Engineer: The target is adenosylmethionine decarboxylase from an Acidobacteriota bacterium, possibly one domain of it: MAVGKHIAPLRQSARSGQTRRHVLIDAWGSPAERLDDAEGIRALLERVVNVLGATLLDLSLRRFSPQGVTAVAMLAESHLAVHTWPELNYFAADLFYCGAGDSEKAMQLLVEELGAVEVRQHDVARGYDQRPAPVEAPAPSGGTQ

The starting binder is an antibody Fv: VH: QVQLVQSGAEVKKPGASVKVSCKASGYTFTKYNISWVRQAPGQGLEWMGVITSYGETAYAQKLQGRVTMTTDTSTSTAYMELRSLRSDDTAVYYCARRYKLKMDVWGQGTTVTVSS VL: DIQMTQSPSSLSASVGDRVTITCRASEDIGSFLSWYQQKPGKAPKLLIYAADDLQTGVPSRFSGSGSGTDFTLTISSLQPEDFATYYCQQLAIGGTFGQGTKLEIK

Backbone model:
């Protein structure tokens, strides 16, 4: 990749302090051929990012021998990652996202298109506002921790 | 026209087994999963299990060990066998096509009556 | 198994009323929830899937909302053909149904 992508996008300052969601998924029962289709997975992740309304900065994908795919979409202040095990009909995914888009619909699209039959989801609140209450008042610069 | 047609009503004695068939037409059978649901008289819907197009199954915990779900792709037919029948297995048994994570097409139901 | 608790178990309403039925899951199921209508002697009919997606051919007076553990089915203006029993179903792990809500004419 030459010159066009070396400039980091400006960070959005709106929604400072907004809680971020970290959605973790285990999915079972996916057809092996879908889980080993690297170009299909690439196209699917681009669609998922579009449903989120997120800005895709980069998408890295690696095929494994004899099978399996790992893909990571770098999003503005976010990420979406997928790891597949075709031999187990299983994949794991995680979305760290705080934008206005519908993260539930985005993850639904991923699960449906990879053909999973069972899905376990965990949803974890993340962000600066999740800092535990201190025993005493924090120092003026303590908000950086 | 997508259709699931089930086998006819069955009357069984306690301790017997029943095998209900579900013949699919109007779609590519091997691209969809089949789920089974039952409904006892006057009661709600009870999920029994699912079988994938490649033979993997997941069963309701209370039925584990008594139920077997299979498919025959050459005839586009799914089967559900329930063993060691009891009177509380009396119900209407439905098959339903499962596409991704929805059950959109249902069979007409098969009444199974278990009585001594 | 994930338990689904549906509320109310029955209700009476008049044609034209707005009705709301709720469903609560014992654990986070994301958006993997469906709503069904069932009339006596008939197989269930899918209304809503994925919490809020309307199934093809279902009237727009039906709508769904929610995610995680709390979900709602709404009928915005009740019609005579809507008197039936309604079920929610989770499709995350297994396929557990709620116990049903019987909607009767007042």

How does it sit?

Analyst: The structures and binding effects here are a prediction model's best guesses, not measurements. Numbering is sequential along each chain rather than by an antibody scheme.

The Fv lies across a target strand running from Val117 to Gln121. Heavy-chain Arg98 hydrogen-bonds to the backbone of target Val117, and light-chain Ala92 to that of Val119. CDR-H3 and CDR-L1 also meet the neighboring helix, while heavy-chain Tyr54 rests on the target loop around Ser30. This design is our first reference.

Engineer: What happens with glycine in place of light-chain Asp52?

Analyst: The mutant ranks about level with the reference, which stays. The CDR-L2 aspartate forms a salt bridge with target Lys105, and glycine has no lasting contact, so that charge pair seems dispensable.

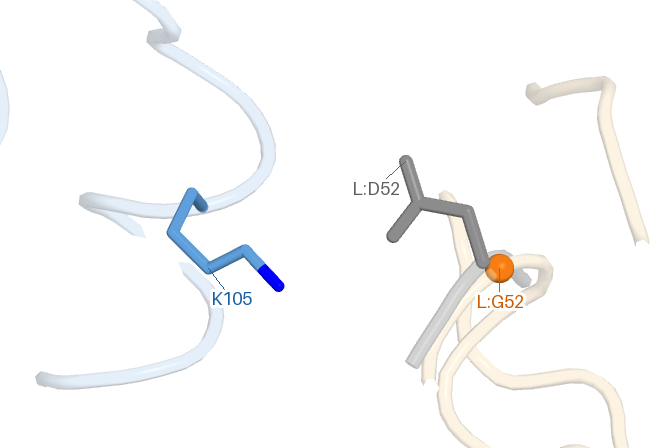
Glycine in place of light-chain Asp52 near target Lys105, with the old side chain gray, the new one orange and target residues blue. Each close-up shows one of several predicted models, with close polar atoms joined by dashes; the description keeps to bonds found in a majority of the models.

Engineer: And asparagine in place of heavy-chain Lys100?

Analyst: Predicted binding is much the same, so lysine stays. From CDR-H3, it lies against target Glu112 and pairs with Glu113. Asparagine gives up the salt bridge but still touches Glu112 and hydrogen-bonds to its backbone, perhaps an even trade.

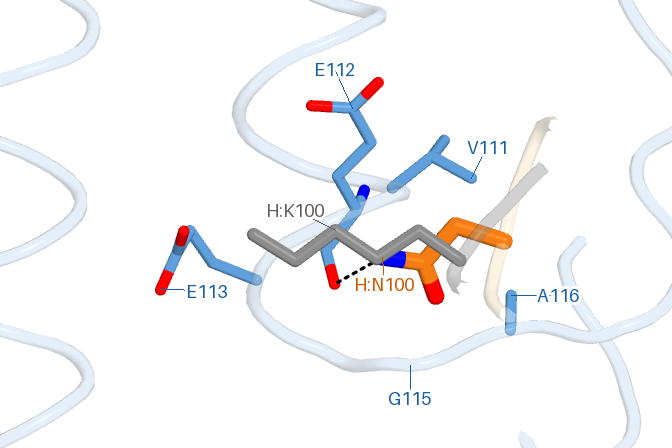
Asparagine in place of heavy-chain Lys100, near target Glu112 and Glu113.

Engineer: What about alanine in place of light-chain Ser31?

Analyst: The rank hardly moves, and the mutation is not kept. This CDR-L1 serine only grazes target Glu104 and Gln108, and alanine still brushes Glu104. The hydroxyl appears to contribute little.

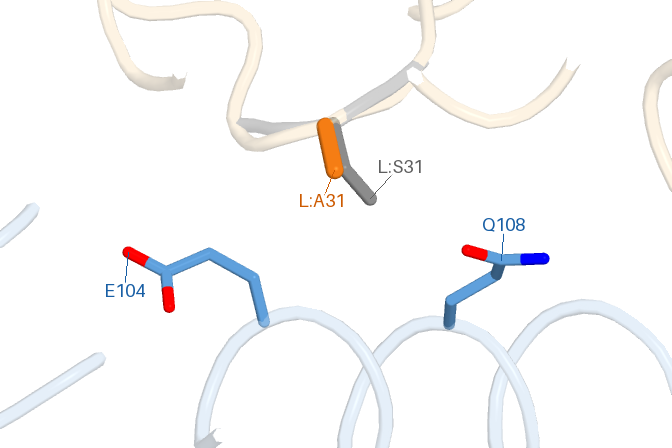
Alanine in place of light-chain Ser31, with target Glu104 and Gln108.

Engineer: How does valine in place of light-chain Ala92 fare?

Analyst: It is a far poorer predicted binder than the reference. Alanine, in CDR-L3, bonds backbone to backbone with target Val119, whereas the mutant has no reliable placement on the target. Such a bond brings the chains close, and a branched side chain may not fit.

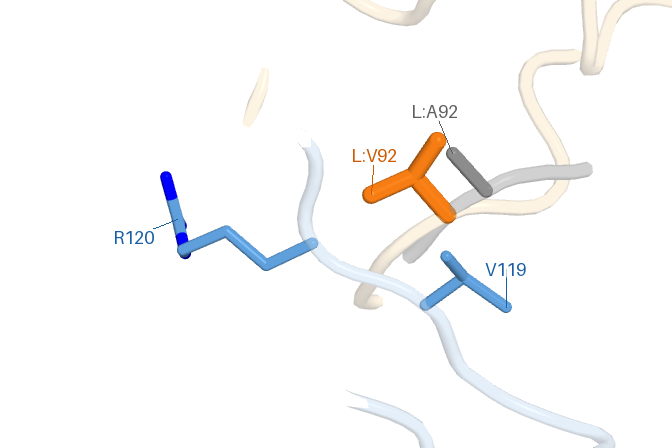
Valine in place of light-chain Ala92, with target Val119 and Arg120.

Engineer: And proline in place of light-chain Ala92?

Analyst: That ranks far lower too, and how it docks is uncertain. Proline lacks an amide hydrogen and constrains the backbone, either of which could upset the pairing alanine makes with target Val119.

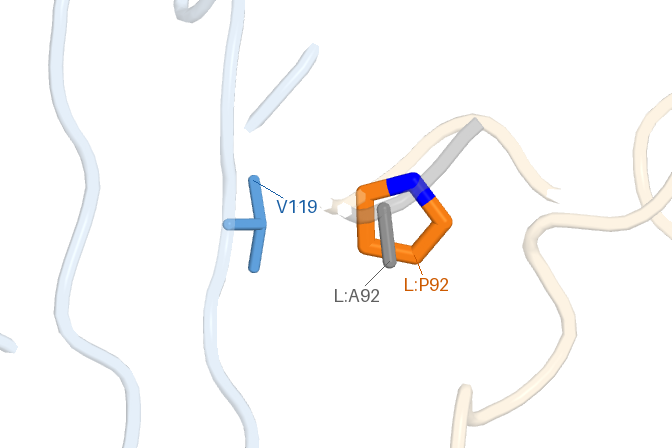
Proline in place of light-chain Ala92, laid onto the earlier design's pose beside target Val119.

Engineer: What about glutamate in place of light-chain Asp28, together with aspartate in place of light-chain Ala92?

Analyst: The pair ranks far below the reference. Asp28, in CDR-L1, sits near the like charge of target Asp123, and glutamate keeps that charge. Aspartate at 92 adds bulk and charge where the backbone meets target Val119. No dependable pose emerges, and this mutant alone cannot separate the two effects.

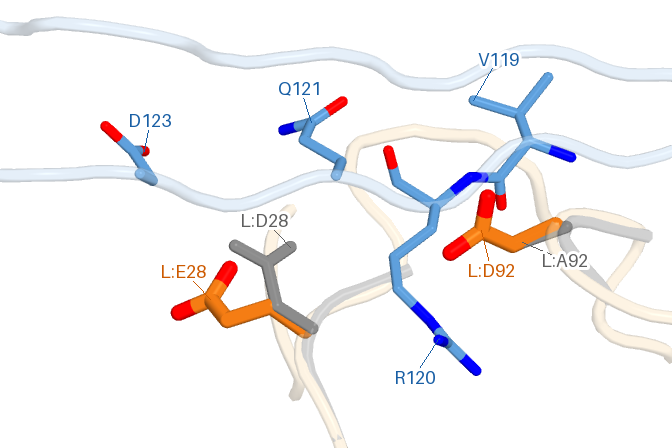
Glutamate in place of light-chain Asp28 and aspartate in place of light-chain Ala92, laid onto the earlier design's pose near target Val119 and Asp123.

Engineer: And asparagine in place of light-chain Gly30, with tyrosine in place of light-chain Ala92?

Analyst: This is a much poorer predicted binder, and neither mutation is kept. Gly30, in CDR-L1, only skims target Glu104 and Gln121, and the mutant's placement is too uncertain to read contacts from. A large ring crowding the bond to target Val119 would fit the other results at 92, though losing glycine's flexibility may also matter.

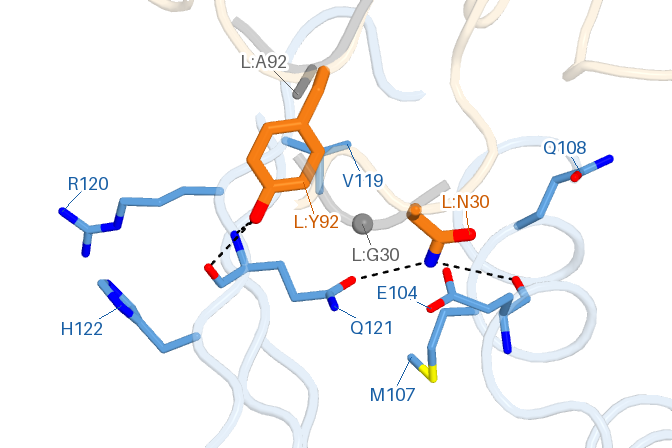
Asparagine in place of light-chain Gly30 and tyrosine in place of light-chain Ala92, near target Glu104, Val119 and Gln121.

Engineer: What does phenylalanine in place of heavy-chain Leu101 do?

Analyst: It ranks higher and becomes the reference. The CDR-H3 leucine touches target Val111 and Val117. Phenylalanine keeps both and reaches Glu112, Ala116 and Val119, so it probably fills the largely hydrophobic space between helix and strand more fully. Light-chain Asp28 also comes to rest against target Gln121.

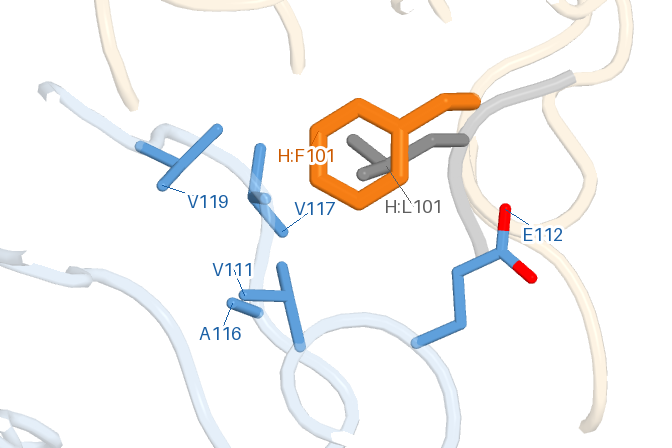
Phenylalanine in place of heavy-chain Leu101, among target Val111, Glu112, Ala116, Val117 and Val119.

Engineer: What does tyrosine in place of light-chain Leu91 do?

Analyst: It ranks far lower than the new reference, so leucine stays. This CDR-L3 residue trades a faint touch on target Val117 for one on Gln108. Heavy-chain Val50 loses target Val117, heavy-chain Phe101 loses Val119, and light-chain Asp28 loses a hydrogen bond to Gln121. The light chain gains polar contacts with target Glu104 and Lys105, suggesting that the ring shifts the Fv toward the helix at the strand's expense.

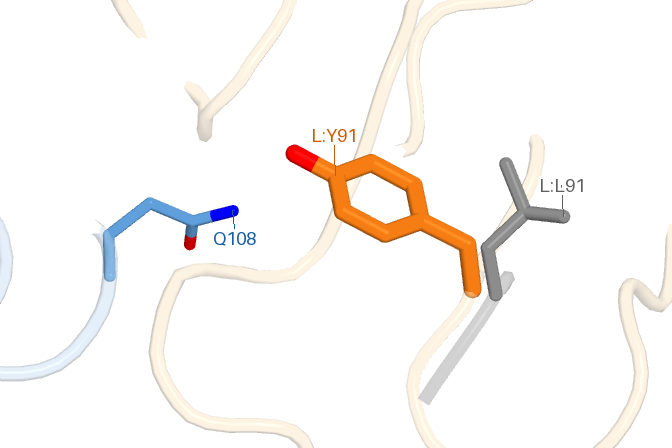
Tyrosine in place of light-chain Leu91, with target Gln108.

Engineer: How about aspartate in place of light-chain Ala92 on its own?

Analyst: The mutant is a far poorer predicted binder. Where alanine pairs with target Val119, aspartate leaves no trustworthy pose, so it could account for the earlier result with light-chain Glu28. Every replacement tried at 92 is larger than alanine, which points to limited room.

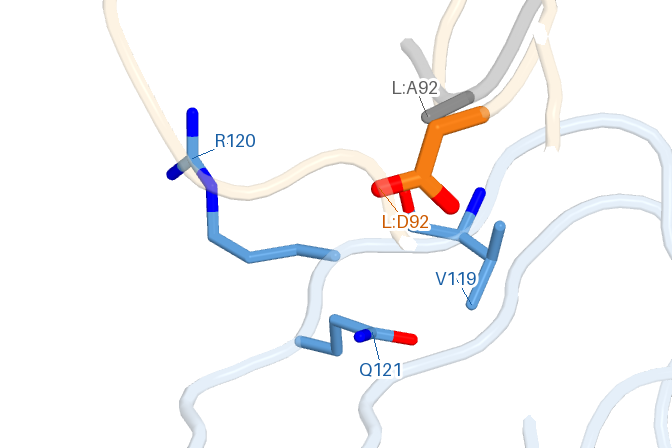
Aspartate in place of light-chain Ala92, laid onto the earlier design's pose beside target Val119, Arg120 and Gln121.

Engineer: And leucine in place of heavy-chain Met103?

Analyst: The rank is essentially unchanged, and methionine stays. Neither side chain holds a contact with the target from this CDR-H3 position. Light-chain Asp52 and Asp53 regain salt bridges to target Lys105 without evident benefit.

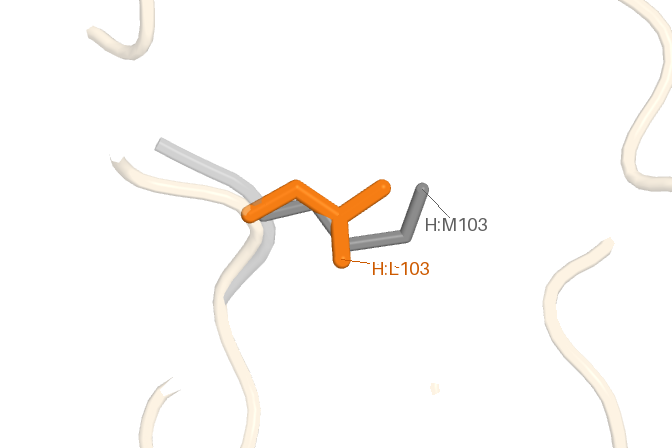
Leucine in place of heavy-chain Met103, with no target residue close enough to draw.

Engineer: What about threonine in place of heavy-chain Glu56?

Analyst: It is a comparable predicted binder, so the reference stands. The CDR-H2 glutamate lightly touches target Gly29 and Asn89, while threonine makes no persistent contact. The hydrogen bond from light-chain Asp28 to target Gln121 also goes, apparently at little cost.

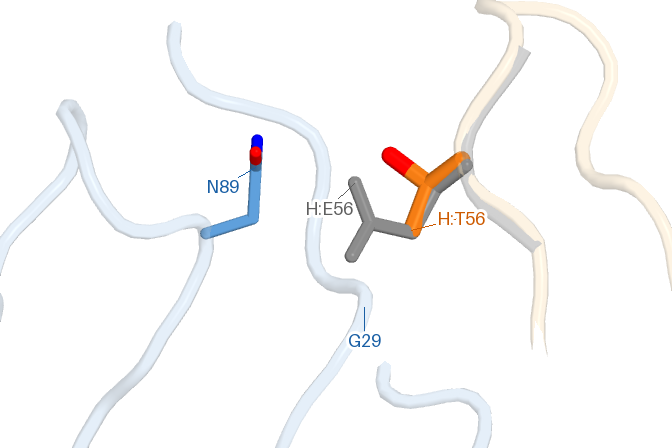
Threonine in place of heavy-chain Glu56, with target Gly29 and Asn89.

Engineer: What comes of tyrosine in place of light-chain Phe32, plus asparagine in place of light-chain Ala50?

Analyst: Together they make a better predicted binder, and both join the reference. In CDR-L1, tyrosine keeps the ring against target Gln108 and Val119 but loses Val111. In CDR-L2, alanine scarcely reaches target Gln108, whereas asparagine hydrogen-bonds to it. An amide suits glutamine, since each can donate and accept, but neither mutation is tested alone, so the credit belongs to the pair.

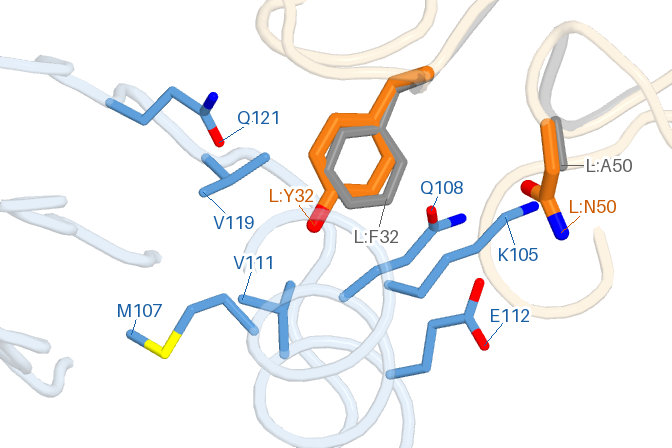
Tyrosine in place of light-chain Phe32 and asparagine in place of light-chain Ala50, near target Gln108, Val111 and Val119.

Engineer: And phenylalanine in place of heavy-chain Ala58?

Analyst: This mutant ranks higher and is the new reference. The CDR-H2 alanine meets only target Glu118, while the ring also covers Trp28, Gly29 and Val117. Heavy-chain Tyr54 gains packing against target Gly29 and Asn89 as well. The broad ring plausibly spans a surface that a methyl group cannot reach.

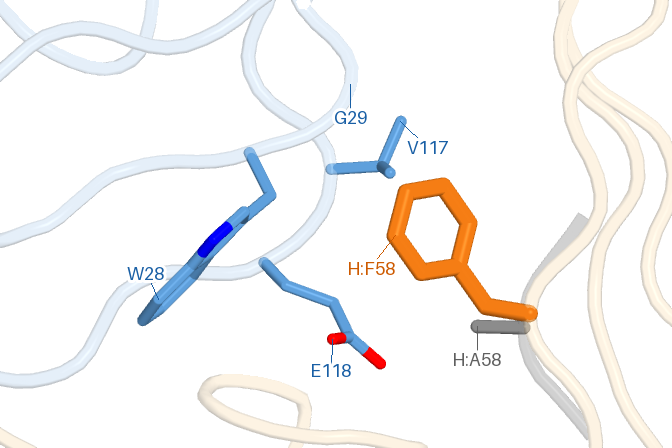
Phenylalanine in place of heavy-chain Ala58, with target Trp28, Gly29, Val117 and Glu118.

Engineer: How does leucine in place of heavy-chain Phe58 compare?

Analyst: It ranks lower, so phenylalanine stays. Like alanine, leucine touches only target Glu118, and heavy-chain Tyr54 loses its packing with target Gly29, Ser30 and Asn89. Hydrophobicity alone seems insufficient here without the ring's reach and flat face.

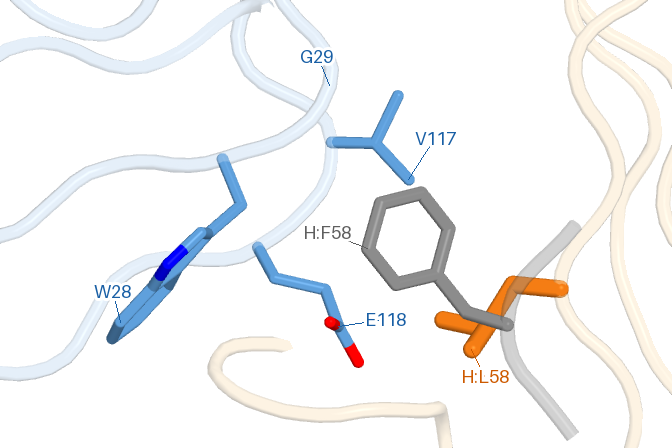
Leucine in place of heavy-chain Phe58, with target Trp28, Gly29, Val117 and Glu118.

Engineer: And methionine in place of heavy-chain Phe101?

Analyst: The two rank about equally, and the reference is retained. Methionine only brushes target Val111, Glu112, Ala116 and Val119, where the ring sits snugly, and it loses Val117. Meanwhile light-chain Tyr32 picks up target Val111, and light-chain Asp53 pairs with Lys105. Those gains may compensate, but the contacts do not clearly explain the tie.

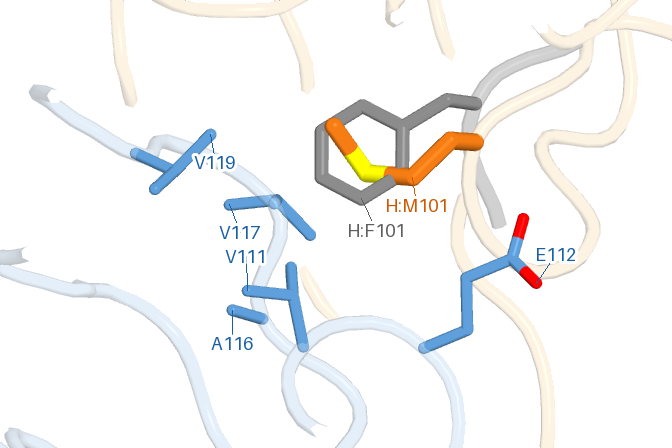
Methionine in place of heavy-chain Phe101, among target Val111, Glu112, Ala116, Val117 and Val119.

Engineer: Which design comes out best overall?

Analyst: The one carrying heavy-chain Phe58 and Phe101 with light-chain Tyr32 and Asn50. It is a far better predicted binder than the starting design, and its interface is modelled with confidence.

Its sequence is: VH: QVQLVQSGAEVKKPGASVKVSCKASGYTFTKYNISWVRQAPGQGLEWMGVITSYGETFYAQKLQGRVTMTTDTSTSTAYMELRSLRSDDTAVYYCARRYKFKMDVWGQGTTVTVSS VL: DIQMTQSPSSLSASVGDRVTITCRASEDIGSYLSWYQQKPGKAPKLLIYNADDLQTGVPSRFSGSGSGTDFTLTISSLQPEDFATYYCQQLAIGGTFGQGTKLEIK

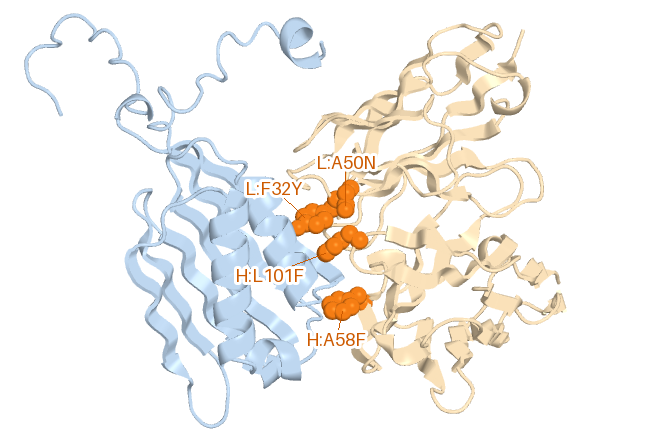
The whole final complex, with the target pale blue, the binder pale orange and the side chains that differ from the start as orange spheres.

Engineer: So what does this target want from a binder?

Analyst: The predictions favor a close fit along the target strand. Heavy-chain Arg98 and light-chain Gly94 and Ala92 hydrogen-bond to target Val117, Glu118 and Val119 respectively, with light-chain Ile93 and heavy-chain Thr52 packed alongside.

Around that core, they favor an aromatic ring at heavy-chain 58, against target Trp28 and Gly29, with heavy-chain Tyr54 on the adjoining loop. Heavy-chain 101 suits a hydrophobic side chain with more reach than leucine, either phenylalanine or methionine. Facing target Gln108, light-chain Tyr32 and Asn50 are favored as a pair.

Salt bridges to target Lys105 or Glu113 make little apparent difference to predicted binding. The changes to avoid are leucine at heavy-chain 58 and, above all, added bulk in CDR-L3 beside the strand: the predictions favor leucine over tyrosine at light-chain 91, and a small alanine at light-chain 92.